Ranked variants of an antibody Fv against nitrile hydratase subunit beta

The target is nitrile hydratase subunit beta from Alphaproteobacteria, possibly a single domain of it: MNTANPQLEGLYLAVAAINRLLVEKGVLSHEEIQGALQAAERTVLADDKPLAVSTSHQKAIAFPIRLLLLANEASEQGTKCCFEDLAREVGRRT

The starting Fv, numbered sequentially along each chain, is: VH: QVQLQQSGPRLVRPSQTLSLTCAISGDSVSTTGIIWSWIRQSPSRGLEWLGRTSYNSKWKNDYAVSVKSRITVNPDTSRNQFTLQLNSVTPEDTALYYCARADASLGLFSEALDYWGQGTLVTVSS VL: QSALTQPASVSGSPGQSITISCTGTSSAKVNKYDLSWYQQHPDKAPKVLLYEGSKRPSGVSSRFSGSKSGNTASLTISGLQAEDQADYHCSSFRIFKGIVFGGGTKLTVL

Co-folded model of the target and the binder:
Amino acid sequence: MNTANPQLEGLYLAVAAINRLLVEKGVLSHEEIQGALQAAERTVLADDKPLAVSTSHQKAIAFPIRLLLLANEASEQGTKCCFEDLAREVGRRT
Amino acid sequence: QVQLQQSGPRLVRPSQTLSLTCAISGDSVSTTGIIWSWIRQSPSRGLEWLGRTSYNSKWKNDYAVSVKSRITVNPDTSRNQFTLQLNSVTPEDTALYYCARADASLGLFSEALDYWGQGTLVTVSS
Amino acid sequence: QSALTQPASVSGSPGQSITISCTGTSSAKVNKYDLSWYQQHPDKAPKVLLYEGSKRPSGVSSRFSGSKSGNTASLTISGLQAEDQADYHCSSFRIFKGIVFGGGTKLTVL
Repeated sequence: MNTANPQLEGLYLAVAAINRLLVEKGVLSHEEIQGALQAAERTVLADDKPLAVSTSHQKAIAFPIRLLLLANEASEQGTKCCFEDLAREVGRRT
Repeated sequence: QVQLQQSGPRLVRPSQTLSLTCAISGDSVSTTGIIWSWIRQSPSRGLEWLGRTSYNSKWKNDYAVSVKSRITVNPDTSRNQFTLQLNSVTPEDTALYYCARADASLGLFSEALDYWGQGTLVTVSS
Repeated sequence: QSALTQPASVSGSPGQSITISCTGTSSAKVNKYDLSWYQQHPDKAPKVLLYEGSKRPSGVSSRFSGSKSGNTASLTISGLQAEDQADYHCSSFRIFKGIVFGGGTKLTVL
């Protein structure tokens, strides 16, 4: 997908903002959000996918999920962070 | 097998710089996904994470807020080691210092310290 | 003050099971996936017992198990042995803030 980096960043910020609001309203906990995102990550990385799918392709599909996982953790900790900080941390850990 | 061997002085005077070295065998300081940390332990504060260095295309250092203004962690690929420098020490910095390793590739939230150095007791006094 | 609270001491007799708790605060909630447990004998470096709340590294006895209920994680040691007498620390990974340790628990085997 040929999506400009600012558009992807905008989408991440929107989803993160909705997740924070759901927690603030008591609809979901940070743990529930983490569980759902980890289930999505497992689905993207499932062993039943063809081995011909490149490692870099799998990383690209998983990247938004992993970024949102870290954003949820930072929100739980009351830590402010920008997209660049989260993206760098995803890269260190994958 | 990974081993971490620490070295450095045991006595440092107040206002001086504490400098410790952690030599690595069985792994590389620049292995992607591996995190190299300094931790200290004292009776008053227990175990306290100080900072880390890691490599993924670039070096990245992170430091605990409590020491951020005084700490530097430096990797040295030619000697396969990493160092701790803590400036302007006071008696409150007296502690048993450890270097340690974590394999961050085990998971997005994984920073379990699986290998530790032997420890270096550093006393800060006149 | 530590963001993770552990009891200062616990004790048990050989053969018994004991549990050591690690309770988070509103600023440092317990998350199974970033939680680790360490054993530390006197004059020795800590040794990781569990990571991700309950996973055991190679060489760690199955007598050590981990669980979580609400904002409290637990380390359970079954079949207590004299060599289990040590300090036990929980830790949590804090993104961009590093590792946070509990205050530690001294286990005495009677």

All structures and effects on binding described here, however plausible, are computed predictions rather than measurements.

Light-chain N31S/D34S, within the binding region, is predicted to favor binding. Light-chain D34 sits near the like-charged target E73, whereas serine there hydrogen-bonds to target E73 and Q77. Light-chain S31 keeps the asparagine's bond to target E73 but loses the one to Q34. Relief of repulsion is a likely explanation, although neither mutation is tested alone. Both are carried forward.

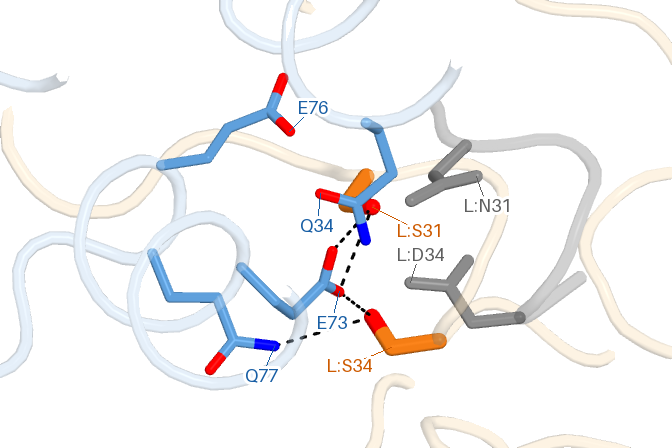
Light-chain N31S/D34S beside target Q34, E73, E76 and Q77, with old side chains gray, new ones orange and target residues blue. These views use one predicted model apiece and draw its polar contacts as dashes; some don't hold up in repeat predictions, and the text doesn't count them.

With light-chain Y33A/R94K/I95Y, the modelled complex stays about as stable as the best design so far. Alanine gives up packing against target Q34 and Q38, while lysine preserves the contacts with target Q77. Light-chain Y95 reaches target E89 but loses a backbone hydrogen bond to Q77. Gains and losses may offset each other, and the variant is set aside.

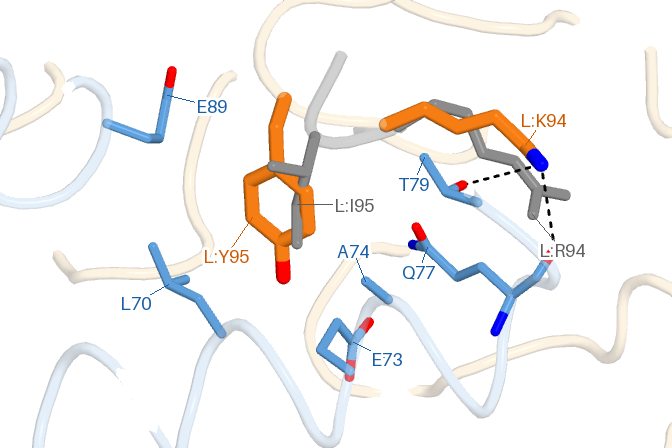
Light-chain R94K/I95Y with target L70, E73, A74, Q77, T79 and E89.

Heavy-chain E111S with light-chain Y33D, when placed in the best design so far, shifts predicted binding unfavorably. The serine abandons the salt bridge from CDR-H3 to target R93. The aspartate hydrogen-bonds to target Q34 and Q38 but brings negative charge toward E31 and E73. Either change could be responsible, and neither is kept.

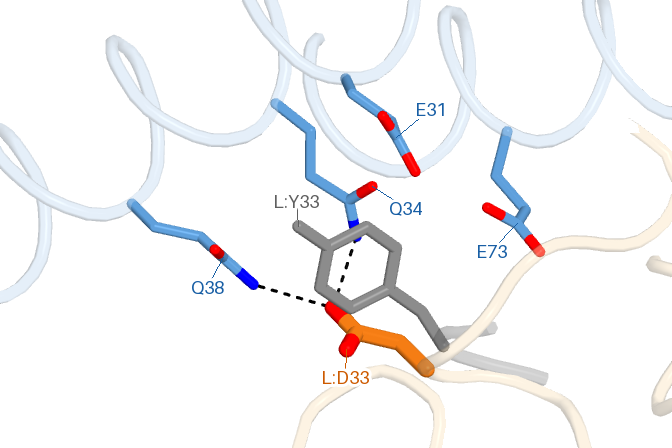
Light-chain Y33D with target E31, Q34, Q38 and E73.

Should heavy-chain S57D and light-chain Y33S/F93Y be made, recognition of the target is expected to continue largely unaltered. Heavy-chain position 57 has no lasting contact before or after. Light-chain S33 trades aromatic packing for a hydrogen bond to target Q34, and the hydroxyl of light-chain Y93 bonds to target E89. The variant is not retained.

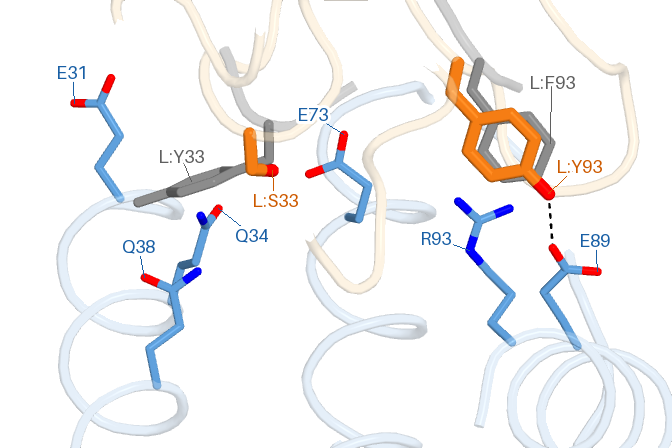
Light-chain Y33S/F93Y with target Q34, Q38, E89 and R93.

Light-chain Y33R, within CDR-L1, has a roughly neutral influence on predicted binding. Arginine still lies against target Q34, leaves Q38 and forms salt bridges with E73 and E76. The cost of desolvating and ordering a flexible charged side chain may cancel that attraction. Tyrosine stays in place.

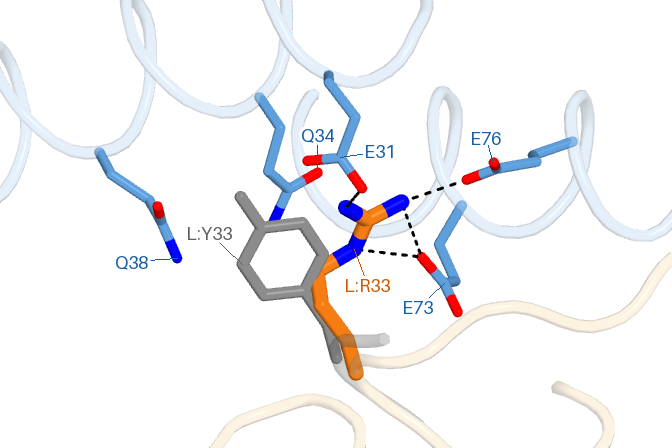
Light-chain Y33R with target Q34, Q38, E73 and E76.

Owing to heavy-chain K60L, the complex is predicted to strengthen. This CDR-H2 lysine rests against target R88 and makes a backbone hydrogen bond to R92. Leucine instead leans on target R92, and the backbone of neighboring heavy-chain N61 bonds to target R88. A neutral side chain probably suits these arginines because it can meet their aliphatic stems without repelling them. The mutation is carried forward.

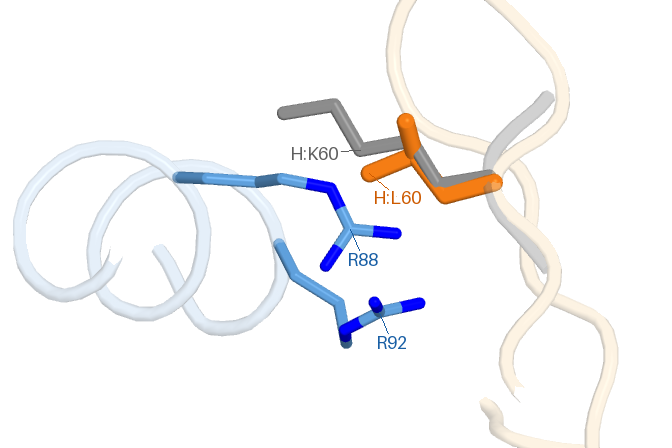
Heavy-chain K60L with target R88 and R92.

Heavy-chain G107S with light-chain F96K, added to the best design so far, shifts computed binding favorably. Heavy-chain position 107 goes from grazing target R93 to bonding with it through the backbone. Light-chain K96 loses the phenylalanine's contact with target L86 but stays against C81 and D85, forming a salt bridge with the latter. Either new interaction could contribute, and both mutations are kept.

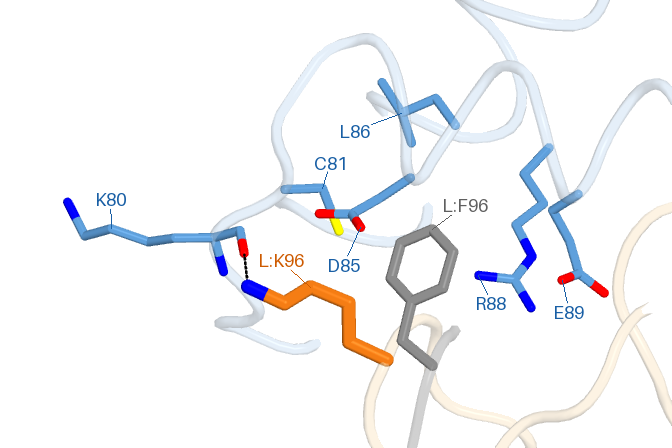
Light-chain F96K with target C81, D85, L86 and E89.

If light-chain R94Q/K96I is introduced, predicted recognition remains much the same. Glutamine settles against target Q77, which the arginine only brushes. Isoleucine forfeits the salt bridge to target D85 but contacts T79, C81 and D85, suggesting that packing can stand in for that charge pair. The variant is set aside.

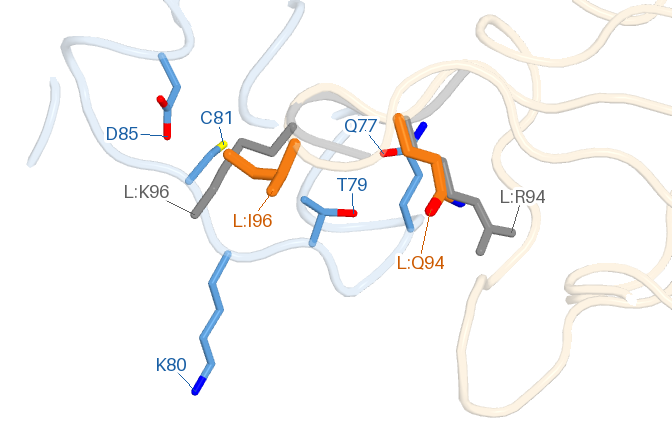
Light-chain R94Q/K96I with target Q77, T79, C81 and D85.

Heavy-chain R52K with light-chain K29L, both in binding loops, has little net influence on modelled binding. Heavy-chain K52 loses the arginine's salt bridge to target E89 and its packing against R92, while remaining near the positive R92 and R93. Light-chain position 29 moves its contacts from target E76 to Q77. The contacts do not make clear why the lost bridge costs so little. Neither mutation is adopted.

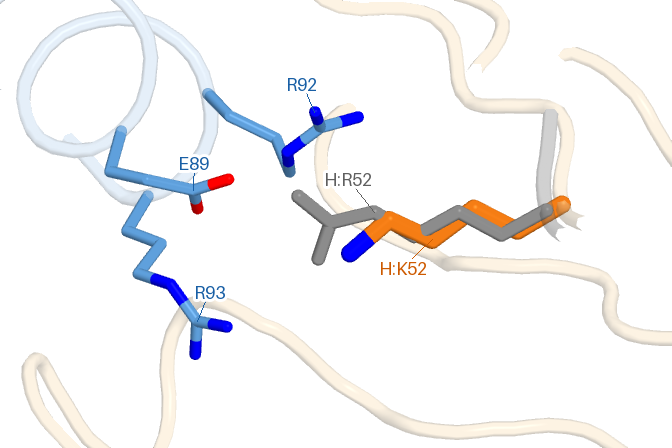
Heavy-chain R52K with target E89, R92 and R93.

After light-chain S34G/R94L/I95L, the complex is predicted to hold about as before. Glycine retains the backbone hydrogen bond to target E73 but lacks the serine's side-chain bonds to E73 and Q77. Light-chain L94 meets target Q77, and light-chain L95 exchanges target L70 for L86 and E89. Added packing may compensate for the lost bonds, and the best design so far stands.

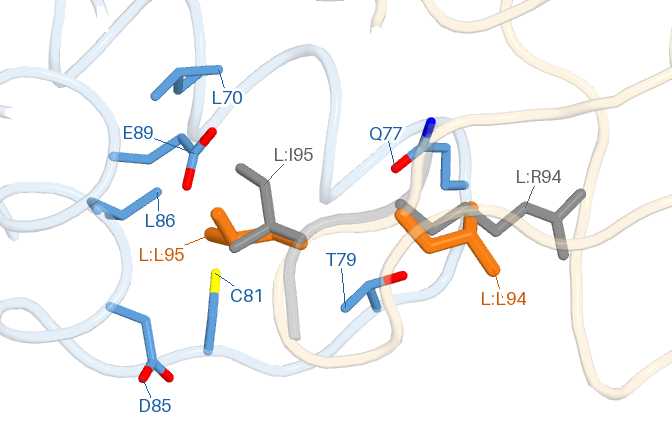
Light-chain R94L/I95L with target L70, Q77, C81, D85, L86 and E89.

Heavy-chain G33F/E111D with light-chain S27N, when placed in the best design so far, leaves predicted binding about where it was. The phenylalanine reaches from CDR-H1 to target R93 and T94, and the shorter aspartate preserves the salt bridge to R93. Light-chain position 27 remains on the fringe of target Q77 and G78. The added aromatic contact brings no evident benefit in this combination, which is not kept.

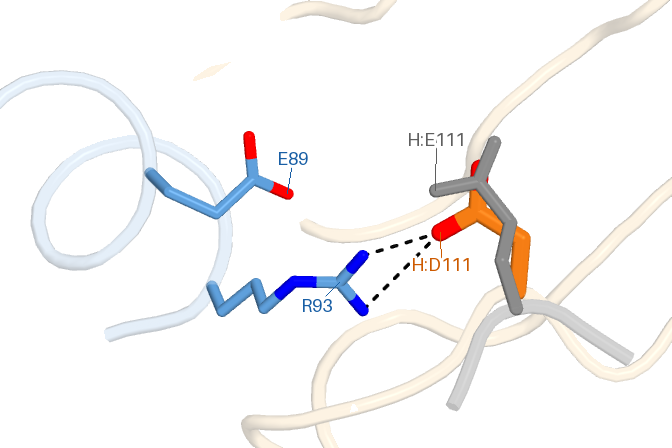
Heavy-chain E111D with target E89 and R93.

Should heavy-chain S105L and light-chain Y33S/R94Y be made, recognition of the target is expected to improve. Leucine covers target R93 and T94, and tyrosine lies along Q77 and T79, each replacing a glancing contact. Light-chain S33 gives up target E31 and hydrogen-bonds to Q34. Fuller packing by CDR-H3 and CDR-L3 may explain the gain, although no mutation is isolated. All three are carried forward.

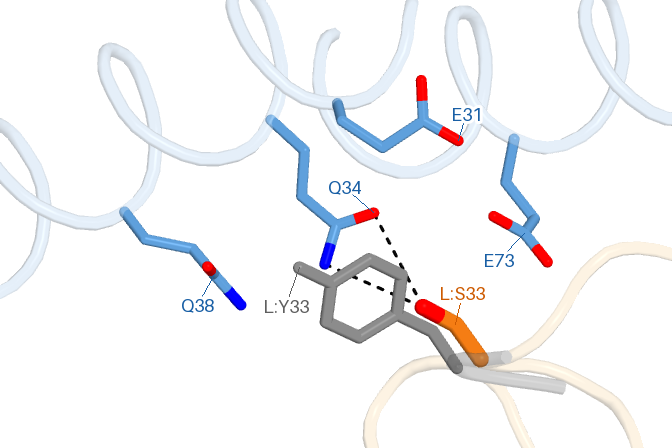
Light-chain Y33S with target E31, Q34, Q38 and E73.

Heavy-chain L105T with light-chain S27Q, within the binding region, is predicted to be about neutral for binding. Threonine loses the leucine's packing and only skims target R93, while glutamine, like the serine, hardly reaches target Q77, G78 and T79. This suggests that the leucine is not essential, though it stays because the variant is not adopted.

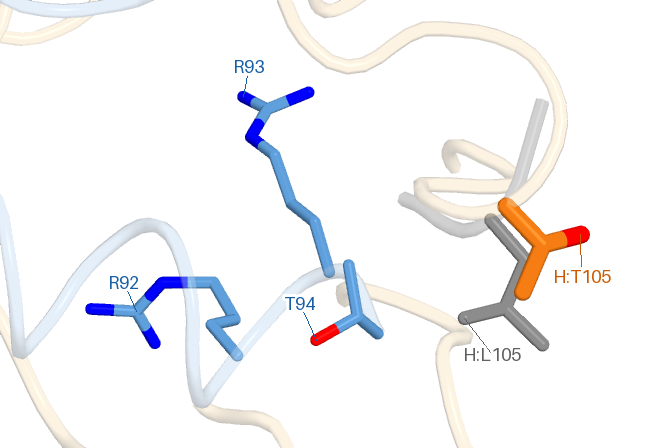
Heavy-chain L105T with target R92, R93 and T94.

Owing to heavy-chain R52Y/L105Y/L108I, the modelled complex weakens greatly. Heavy-chain Y52 touches target R92 but lacks the salt bridge to E89, and nearby heavy-chain S54 and N56 lose their hydrogen bonds to target R92. Heavy-chain Y105 finds no stable contact, whereas I108 keeps the leucine's partners. Since earlier variants tolerate losing the bridge or the packing at heavy-chain position 105, disruption of CDR-H2 by a bulky ring, or the accumulated losses, is a likelier cause. The variant is discarded.

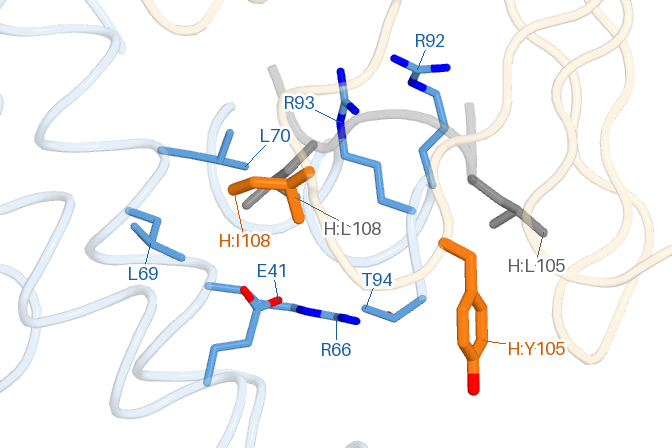
Heavy-chain L105Y/L108I with target R66, L69, L70, R93 and T94.

Heavy-chain G33Q, introduced into the best design so far, leaves computed binding essentially unchanged. Where glycine scarcely reaches target R92, glutamine lies against R93 and T94 and hydrogen-bonds to their backbone. Heavy-chain L105 loses contact with those same residues, so one side chain appears simply to displace another. Glycine is retained.

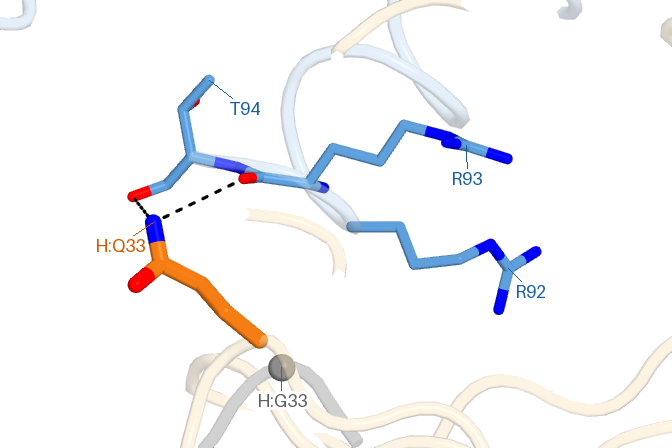
Heavy-chain G33Q with target R92, R93 and T94.

Should heavy-chain N61W be made, predicted recognition will continue much as before. This CDR-H2 position bonds to target R88 through its backbone, which tryptophan does as asparagine does. The large ring adds no contact, and the mutation is not kept.

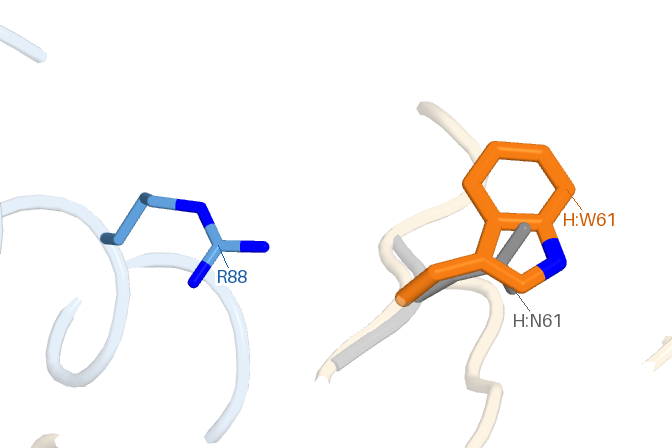
Heavy-chain N61W with target R88.

Heavy-chain N61D/A104Q, within the binding loops, is predicted to disfavor binding. Aspartate keeps the backbone bond to target R88. Glutamine gains a hydrogen bond to the backbone of target R93 but loses the alanine's contact with R92. Heavy-chain N56, L60 and L105 also lose contacts with target R92, R88 and R93, respectively. The longer glutamine may crowd this region, though a cost from the aspartate cannot be excluded. Both are dropped.

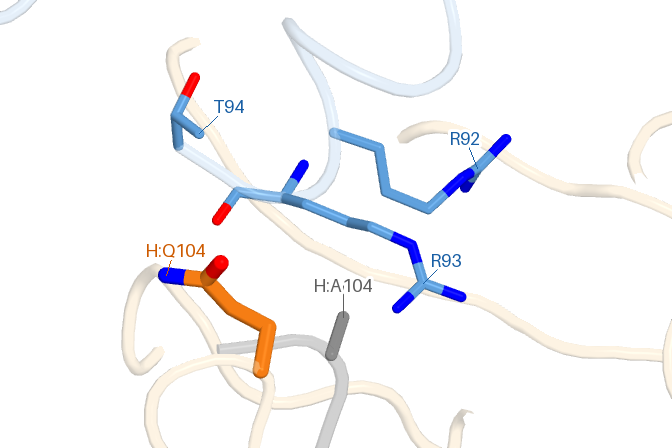
Heavy-chain A104Q with target R92, R93 and T94.

With heavy-chain F109I and light-chain S31A, the complex is expected to weaken. The phenylalanine spans target Q34, L69, L70 and E73, whereas isoleucine reaches only L70 and E73. Alanine touches target E76 and Q77 but cannot make the serine's hydrogen bond to E73. Reduced nonpolar coverage, the missing hydroxyl or both may be responsible, and the variant is not adopted.

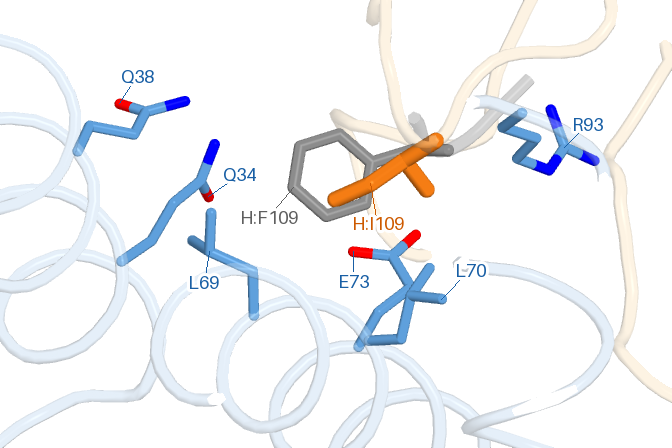
Heavy-chain F109I with target Q34, L69, L70 and E73.

The best design overall carries heavy-chain K60L/S105L/G107S and light-chain N31S/Y33S/D34S/R94Y/F96K. It ranks far above the start in predicted binding, and its interface is modelled with confidence.

Its sequence is: VH: QVQLQQSGPRLVRPSQTLSLTCAISGDSVSTTGIIWSWIRQSPSRGLEWLGRTSYNSKWLNDYAVSVKSRITVNPDTSRNQFTLQLNSVTPEDTALYYCARADALLSLFSEALDYWGQGTLVTVSS VL: QSALTQPASVSGSPGQSITISCTGTSSAKVSKSSLSWYQQHPDKAPKVLLYEGSKRPSGVSSRFSGSKSGNTASLTISGLQAEDQADYHCSSFYIKKGIVFGGGTKLTVL

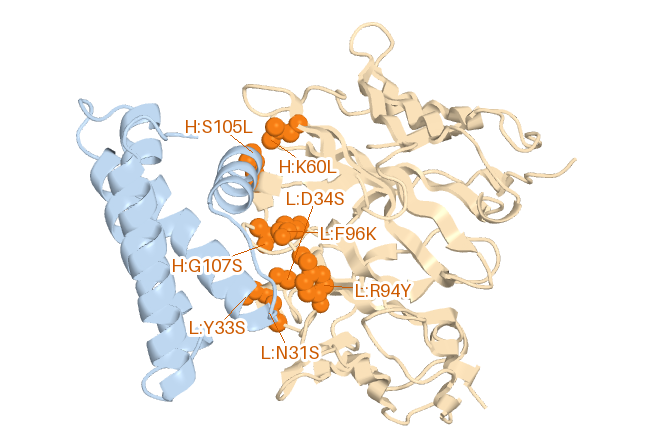
The final complex, with the target pale blue, the binder pale orange and side chains that differ from the start as orange spheres.

The predictions favor a binder that matches both a basic and an acidic patch on this target. Around target R88, R92 and R93, they favor leucine over lysine at heavy-chain position 60, the one gain traced to a single mutation. Combined variants also point to an acid at heavy-chain 111, a small side chain at 104, and arginine or lysine at 52, with S54 and N56 free to hydrogen-bond. Between the patches, target L69 and L70 are covered by heavy-chain L108 and F109, where the aromatic ring appears preferable to isoleucine.

Near target E73 and Q77, the predictions favor small uncharged residues, serines in the best design, at light-chain positions 31 and 34. Light-chain 94 to 96 supply packing against target L70, Q77, T79, C81 and D85 and accept varied side chains; the salt bridge from light-chain K96 does not persist in the final model. Light-chain 33 is similarly permissive, with aspartate a possible exception.

The predictions argue against light-chain acids near target E73, removal of the acidic partner of target R93, and added bulk at heavy-chain 52 or 104, although each warning rests on mutations made together. Extra hydrogen bonds or salt bridges often leave predicted binding unchanged, so a new contact is best judged alongside whatever it displaces.